Minibinder variants against a DUF3263 domain-containing protein

The target is a DUF3263 domain-containing protein from Actinomycetota.

Target sequence: MAQALQSTTTPPSTPLTEQEMAILDFEKCWWQAKVSKETEIRDRFGITIARYYQILNSLLDRPEALCHDPLLVKRLRRLREQRQRERSASRLTSR

Starting binder sequence: SSPRDRMLDRRLWHVLQQLYDNGMPLSNADVRAIEARLGDAEEAFRFAAPLAKRLQREHEAREAAQ

Modelled complex:
Amino acid sequence: MAQALQSTTTPPSTPLTEQEMAILDFEKCWWQAKVSKETEIRDRFGITIARYYQILNSLLDRPEALCHDPLLVKRLRRLREQRQRERSASRLTSR
Amino acid sequence: SSPRDRMLDRRLWHVLQQLYDNGMPLSNADVRAIEARLGDAEEAFRFAAPLAKRLQREHEAREAAQ
Repeated sequence: MAQALQSTTTPPSTPLTEQEMAILDFEKCWWQAKVSKETEIRDRFGITIARYYQILNSLLDRPEALCHDPLLVKRLRRLREQRQRERSASRLTSR
Repeated sequence: SSPRDRMLDRRLWHVLQQLYDNGMPLSNADVRAIEARLGDAEEAFRFAAPLAKRLQREHEAREAAQ
């Protein structure tokens, strides 16, 4: 059994914390929750919605997140870009 | 149900999600300012909504300029 020398602090090569990875993973499944996304975020991560989105937005631009889950990160980036285009083209109807 | 406790208003939720969807970063100061106001969801929304509009205008201007 190879023993990885411990990460006593966040190493510079892949600095995603366990919480950051869990936030990314939650983005894959939050619609399956039986309660609101806000409630799940508070219960799972102990943070506010504002903090959650700040972290998530930062994660999408980090190469470490892309390495963690390339398909998820690429999908989330594409959705963000799509929403930006829709908002620029028409703000009138969110529906 | 929105008593005056720390419950998040649906309007505030929508604003925060819009900021995220558009890739507009919140600074640590902005996050702290919103968190300080979470005891009153209406106040938090009244703080966050103008911020979101300003950031959205800046985002649209940046997109137009490429």

All structures and outcomes here are computed, not measured in the laboratory.

1. For the L16F+L38P candidate, predicted affinity falls relative to the starting binder, which remains the reference, the best design so far. L16F enlarges a hydrophobic side chain in binder helix 1, and L38P puts a proline into helix 2. Neither design is placed reliably on the target, so contacts cannot explain the result. Proline cannot donate a backbone hydrogen bond and may disturb the helix, but the two effects cannot be separated.

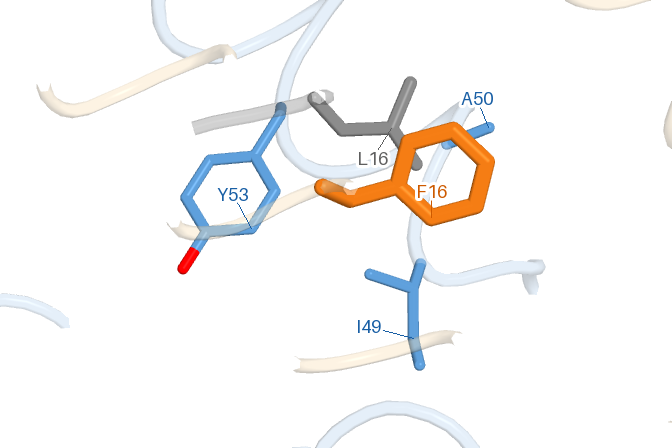
Binder mutation L16F, with the old side chain in gray, the new one in orange, and target I49, A50 and Y53 in blue. Dashes in these pictures mark polar contacts in a single prediction; only those that persist from model to model count as bonds in the text.

2. The D9R candidate is predicted to bind more avidly than the reference. With D9 in helix 1, the binder has no well-defined position on the target. With R9 it has one, including a salt bridge to target E38. A negative charge that could repel this glutamate becomes a positive charge that pairs with it, which plausibly accounts for the gain. D9R is carried forward.

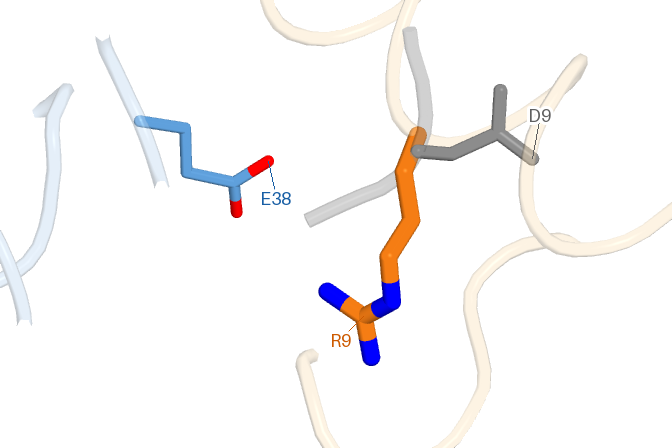
Binder mutation D9R and target E38, with the old binder superimposed on the new pose.

3. Candidate D21L gives a gain in predicted affinity. In helix 1, binder D21 makes a backbone hydrogen bond with target R83, whereas L21 lies against target L79 and R83. Arginine has a hydrocarbon stem beneath its charged tip, so these two residues can offer leucine a nonpolar surface. That packing appears to outweigh the loss of both the hydrogen bond and a contact between binder E63 and target R87. D21L joins the reference.

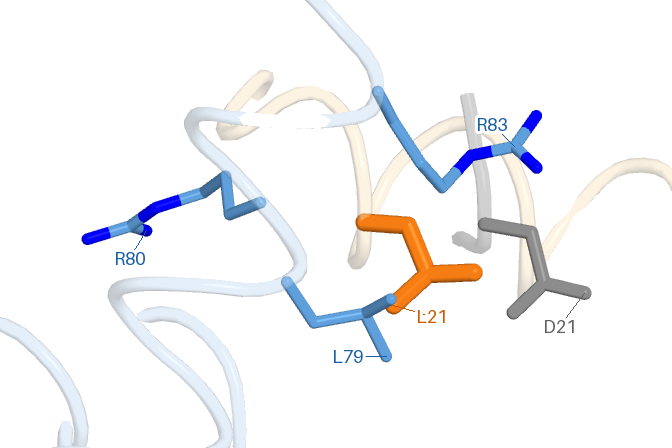
Binder mutation D21L with target L79, R80 and R83.

4. As a result of G23W, predicted affinity decreases sharply. Binder G23, in the loop after helix 1, only grazes target N57 and R80, and with tryptophan there the model finds no reliable complex. The largest side chain may simply not fit, or the turn may need backbone angles that glycine adopts most easily. A residue can matter while making very little contact. G23 stays.

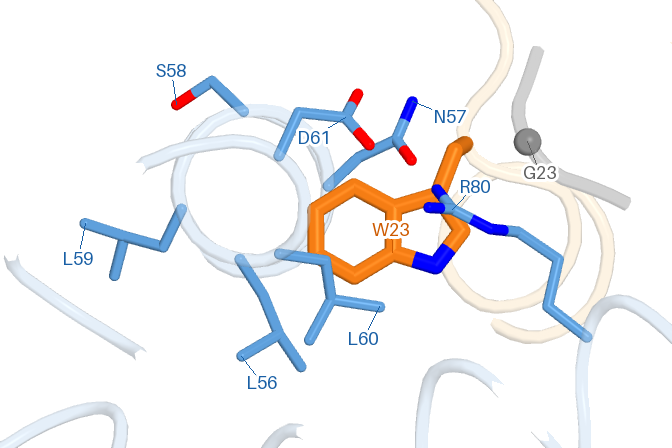
The G23W variant superimposed on the earlier pose, with target residues L56 through D61 and R80.

5. The modelled interaction between the target and the R32K candidate is essentially unaffected. Binder R32, in helix 2, has only a marginal contact with target R51, and K32 has no consistent partner. The mutation keeps the positive charge at a position that seems to contribute little, which fits the level outcome. The reference keeps R32.

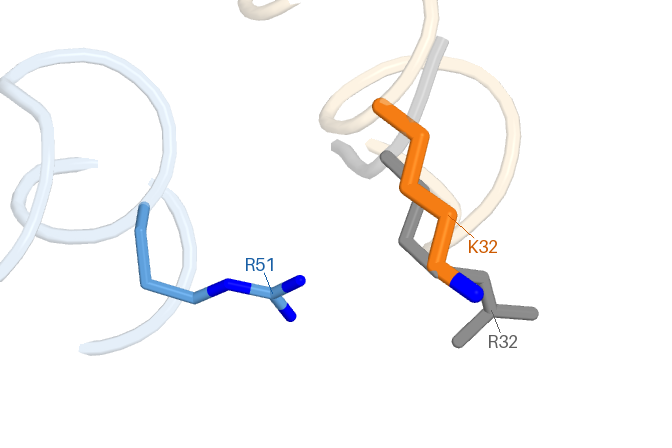
Binder mutation R32K with target R51.

6. Y20F+L26T is expected to make the binder far less potent than the reference at binding the target. Binder Y20, in helix 1, rests against target Y53, L56, N57 and L60, while binder L26, in the loop, has a backbone hydrogen bond with target Q54. The double mutant cannot be placed with confidence. Threonine is polar and branches close to the backbone, so it might reshape the loop, although this candidate does not separate that from the loss of the tyrosine hydroxyl. Neither mutation is kept.

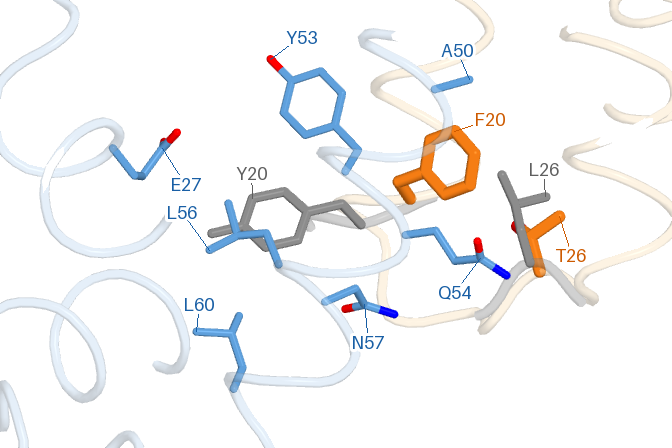
Binder mutations Y20F+L26T with target E27, A50, Y53, Q54, L56, N57 and L60.

7. For the N28H candidate, computed affinity falls relative to the reference. Binder N28, in helix 2, forms hydrogen bonds with both target R51 and Q54, and H28 retains only the bond to Q54. The small amide of asparagine can donate and accept at once, and the bulkier histidine ring probably cannot meet both partners with the same geometry. N28 stays.

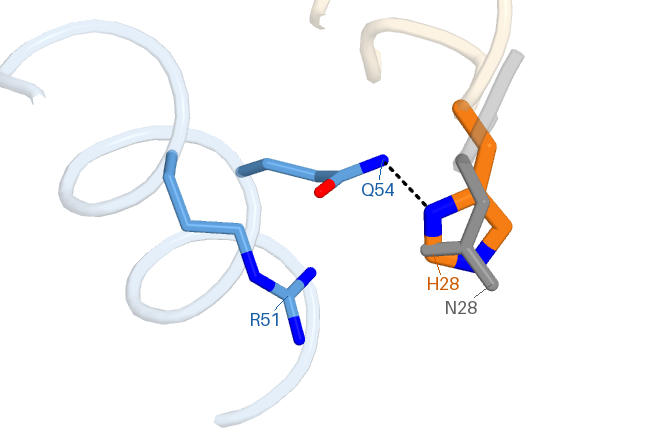
Binder mutation N28H with target R51 and Q54.

8. The M24L candidate is predicted to bind more avidly than the reference. In the binder loop, M24 hardly reaches target N57, whereas L24 makes a backbone hydrogen bond with it. A leucine side chain cannot form hydrogen bonds, so its effect is presumably indirect: being less flexible than methionine, it may settle the loop where the backbone can meet N57. M24L is carried forward.

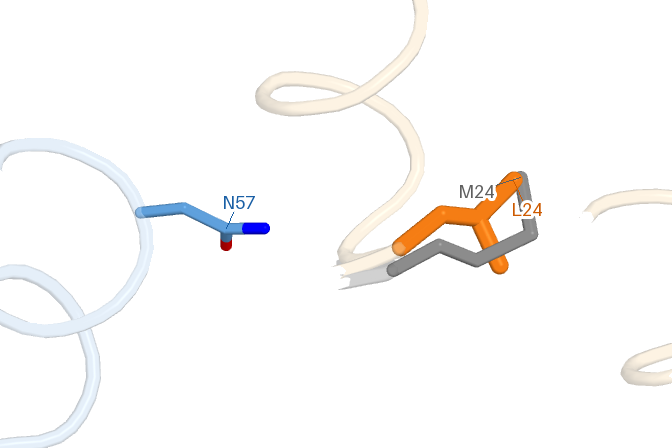
Binder mutation M24L with target N57.

9. Candidate W13D+Y20V gives a gain in predicted affinity. Both mutations shrink aromatic residues in helix 1. Binder D13 keeps the tryptophan's packing against target I49 and Y53 and a hydrogen bond to Y53, but no longer reaches target W30 or K37. Binder V20 keeps contact with target Y53, L56 and N57 and the backbone hydrogen bond with R80, while giving up target L60, L76 and a hydrogen bond to E27. Elsewhere, binder E63 gains a hydrogen bond to target Q84. These changes, mostly losses, do not readily explain the gain, though smaller side chains may let the binder seat better. Neither mutation can be credited alone, and both join the reference.

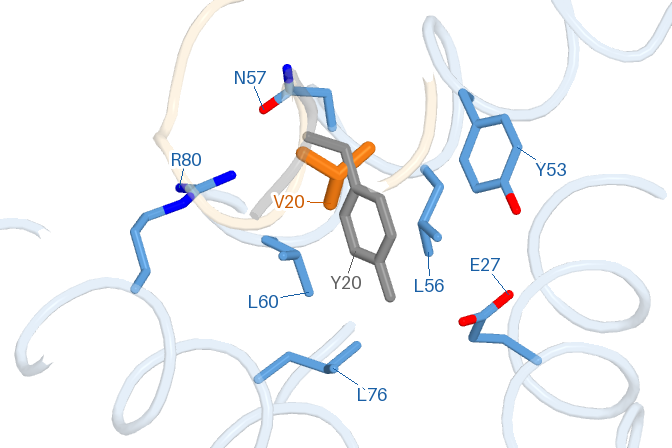
Binder mutation Y20V with target E27, Y53, L56, N57, L60, L76 and R80.

10. As a result of L26H, predicted affinity decreases steeply. Binder L26 both packs against target Q54 and shares a backbone hydrogen bond with it. H26 touches target Q54 and N57 but loses that bond. Hydrogen bonds also vanish between binder Q18 and target R83, binder V20 and target R80, and binder N28 and target R51. A new backbone bond between binder N22 and target Q84 evidently does not compensate. Together with candidate 6, this suggests that leucine holds the loop in a shape on which the wider interface depends. L26 stays.

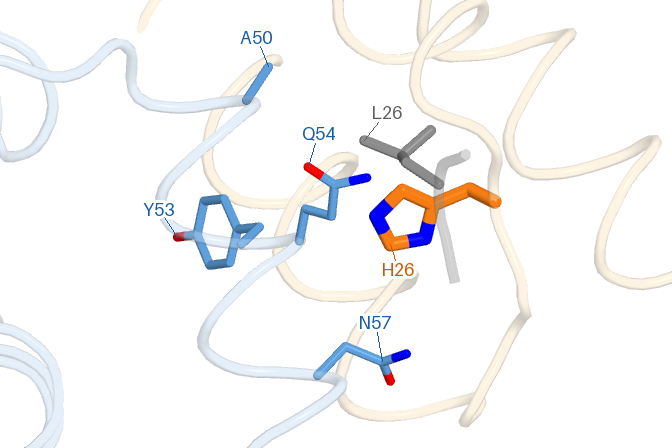
Binder mutation L26H with target A50, Y53, Q54 and N57.

11. The computed interaction between the target and the Q56F candidate is largely unchanged. Binder Q56, in helix 3, just brushes target R87, and F56 packs against it. Aromatic rings often pair well with arginine, but this contact may be too peripheral to add much. The reference keeps Q56.

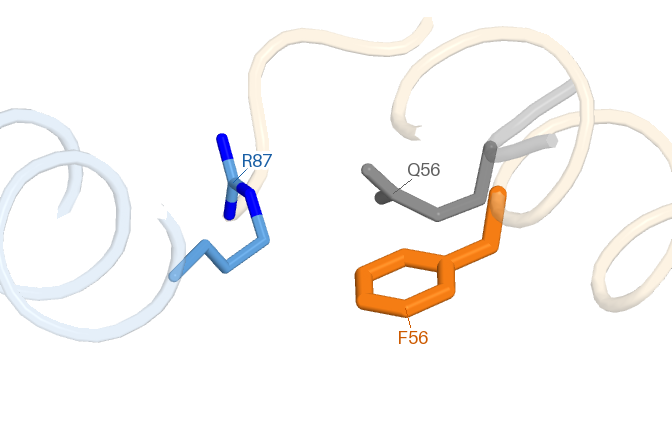
Binder mutation Q56F with target R87.

12. E35L is predicted to leave the binder much less potent at binding the target. Binder E35, in helix 2, lies against T48 in a target loop and forms a hydrogen bond with it. With L35, no dependable binding arrangement emerges. Leucine offers bulk but cannot accept a hydrogen bond, so the polar contact is probably what matters here. E35 stays.

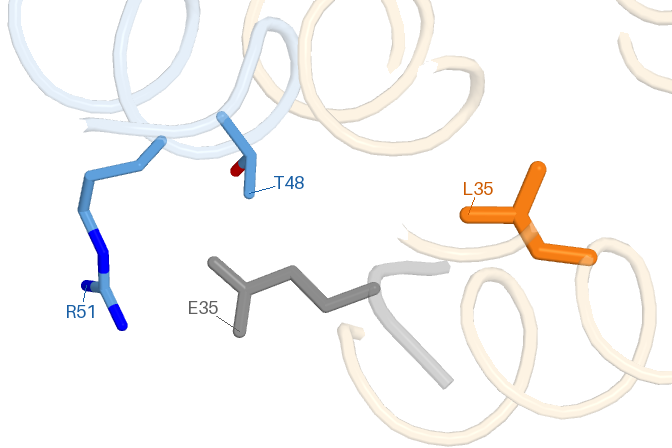
The E35L variant superimposed on the earlier pose, with target T48 and R51.

13. For the L16D+L24V candidate, predicted affinity falls far below that of the reference. Binder L16 sits on a largely nonpolar patch formed by target I49, A50 and Y53, and binder L24 supplies the backbone hydrogen bond with target N57. The double mutant has no trustworthy placement. Burying an aspartate on that patch would be costly, and valine could also shift the loop, so either mutation or both may be responsible. Neither is kept.

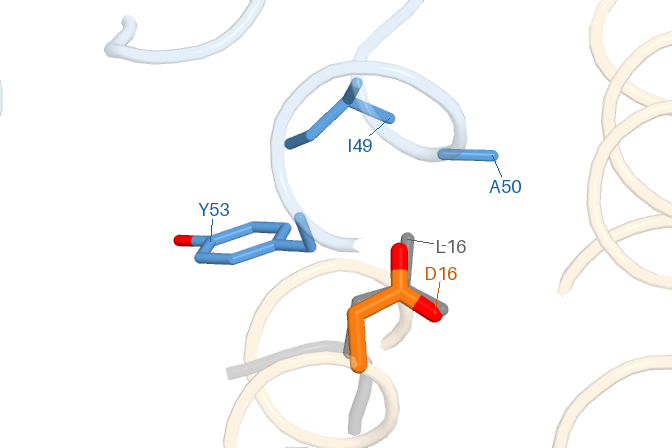
Binder mutation L16D with target I49, A50 and Y53, the variant superimposed on the earlier pose.

14. The N22D candidate is expected to bind about as well as the reference. Binder N22, at the end of helix 1, only skims target R83 and R87. D22 forms salt bridges with both and also packs against R87. The pairing looks favorable, but charges give up interactions with water to form a salt bridge, and that cost may cancel the benefit here. The reference keeps N22.

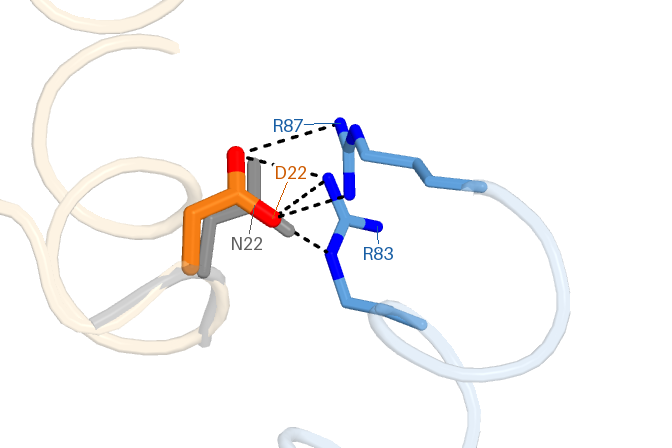
Binder mutation N22D with target R83 and R87.

15. Candidate L38T is about level with the reference in predicted affinity. Binder L38, in helix 2, leans on target T48, while T38 loses that contact and only lightly touches target E38. The leucine's packing therefore seems dispensable. By inference, the loss in candidate 1 more likely comes from the proline itself or from L16F than from removing this leucine. L38T is not carried forward.

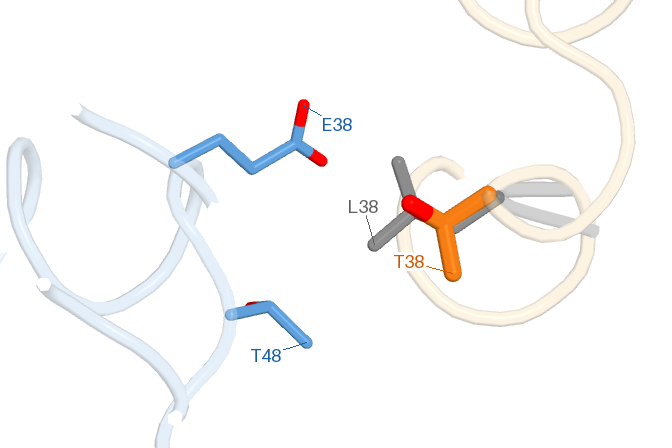
Binder mutation L38T with target E38 and T48.

16. With E63R, predicted affinity holds. Binder E63, in helix 3, forms a hydrogen bond with target Q84. R63 instead packs against Q84 and bonds to target S88, but it also brings a positive charge close to target R91. The gains and losses may offset each other, or this end of the binder may simply count for little. The reference keeps E63.

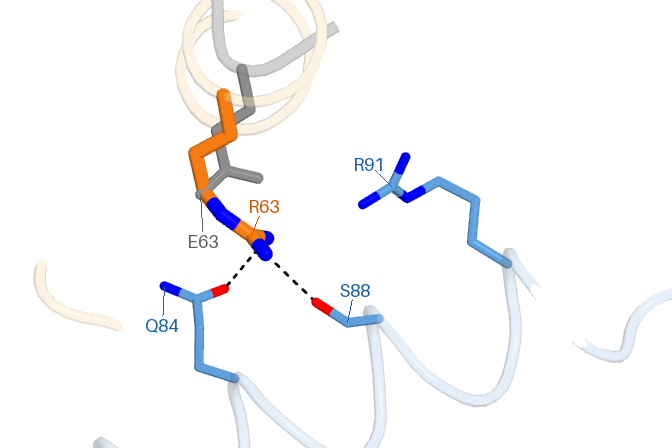
Binder mutation E63R with target Q84, S88 and R91.

The best design overall is candidate 9, which carries D9R+W13D+Y20V+D21L+M24L. It ranks far above the starting binder in predicted binding, and its interface is modelled with confidence.

Final binder sequence: SSPRDRMLRRRLDHVLQQLVLNGLPLSNADVRAIEARLGDAEEAFRFAAPLAKRLQREHEAREAAQ

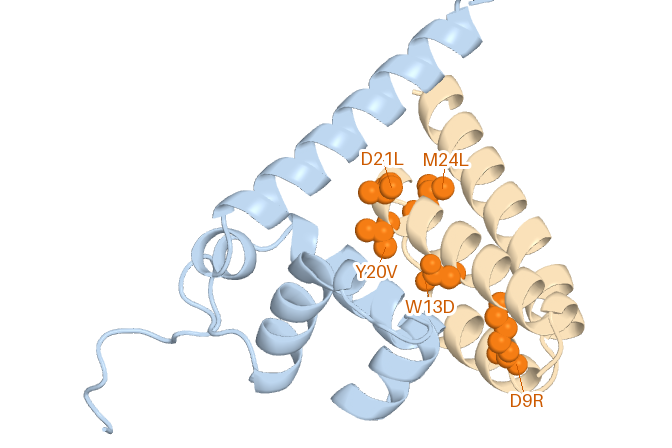
The whole final complex, with the target in pale blue, the binder in pale orange, and side chains that differ from the start as orange spheres.

Against this target, the predictions favor a binder whose first helix presents compact aliphatic side chains: L16 on target I49, A50 and Y53, V20 on target Y53, L56 and N57, and L21 on target L79 and R83. They also favor a positive residue at binder position 9, opposite target E38. Large aromatics are unnecessary at binder positions 13 and 20, although D13 and V20 are supported only as a pair.

In the binder loop, the predictions favor glycine at 23 and leucines at 24 and 26, with backbone hydrogen bonds to target N57 and Q54. In helix 2 they favor hydrogen-bonding side chains, N28 for target R51 and Q54 and E35 for target T48. The mutations tried singly at binder positions 22, 32, 38, 56 and 63 make little predicted difference, even when they add contacts.

The binder changes to avoid, by these predictions, are a bulky residue at 23, histidine at 26 or 28, a nonpolar replacement for E35, and aspartate at 9 or 21. Aspartate at 16, threonine at 26 and proline at 38 are also suspect, though each appears only alongside a second mutation.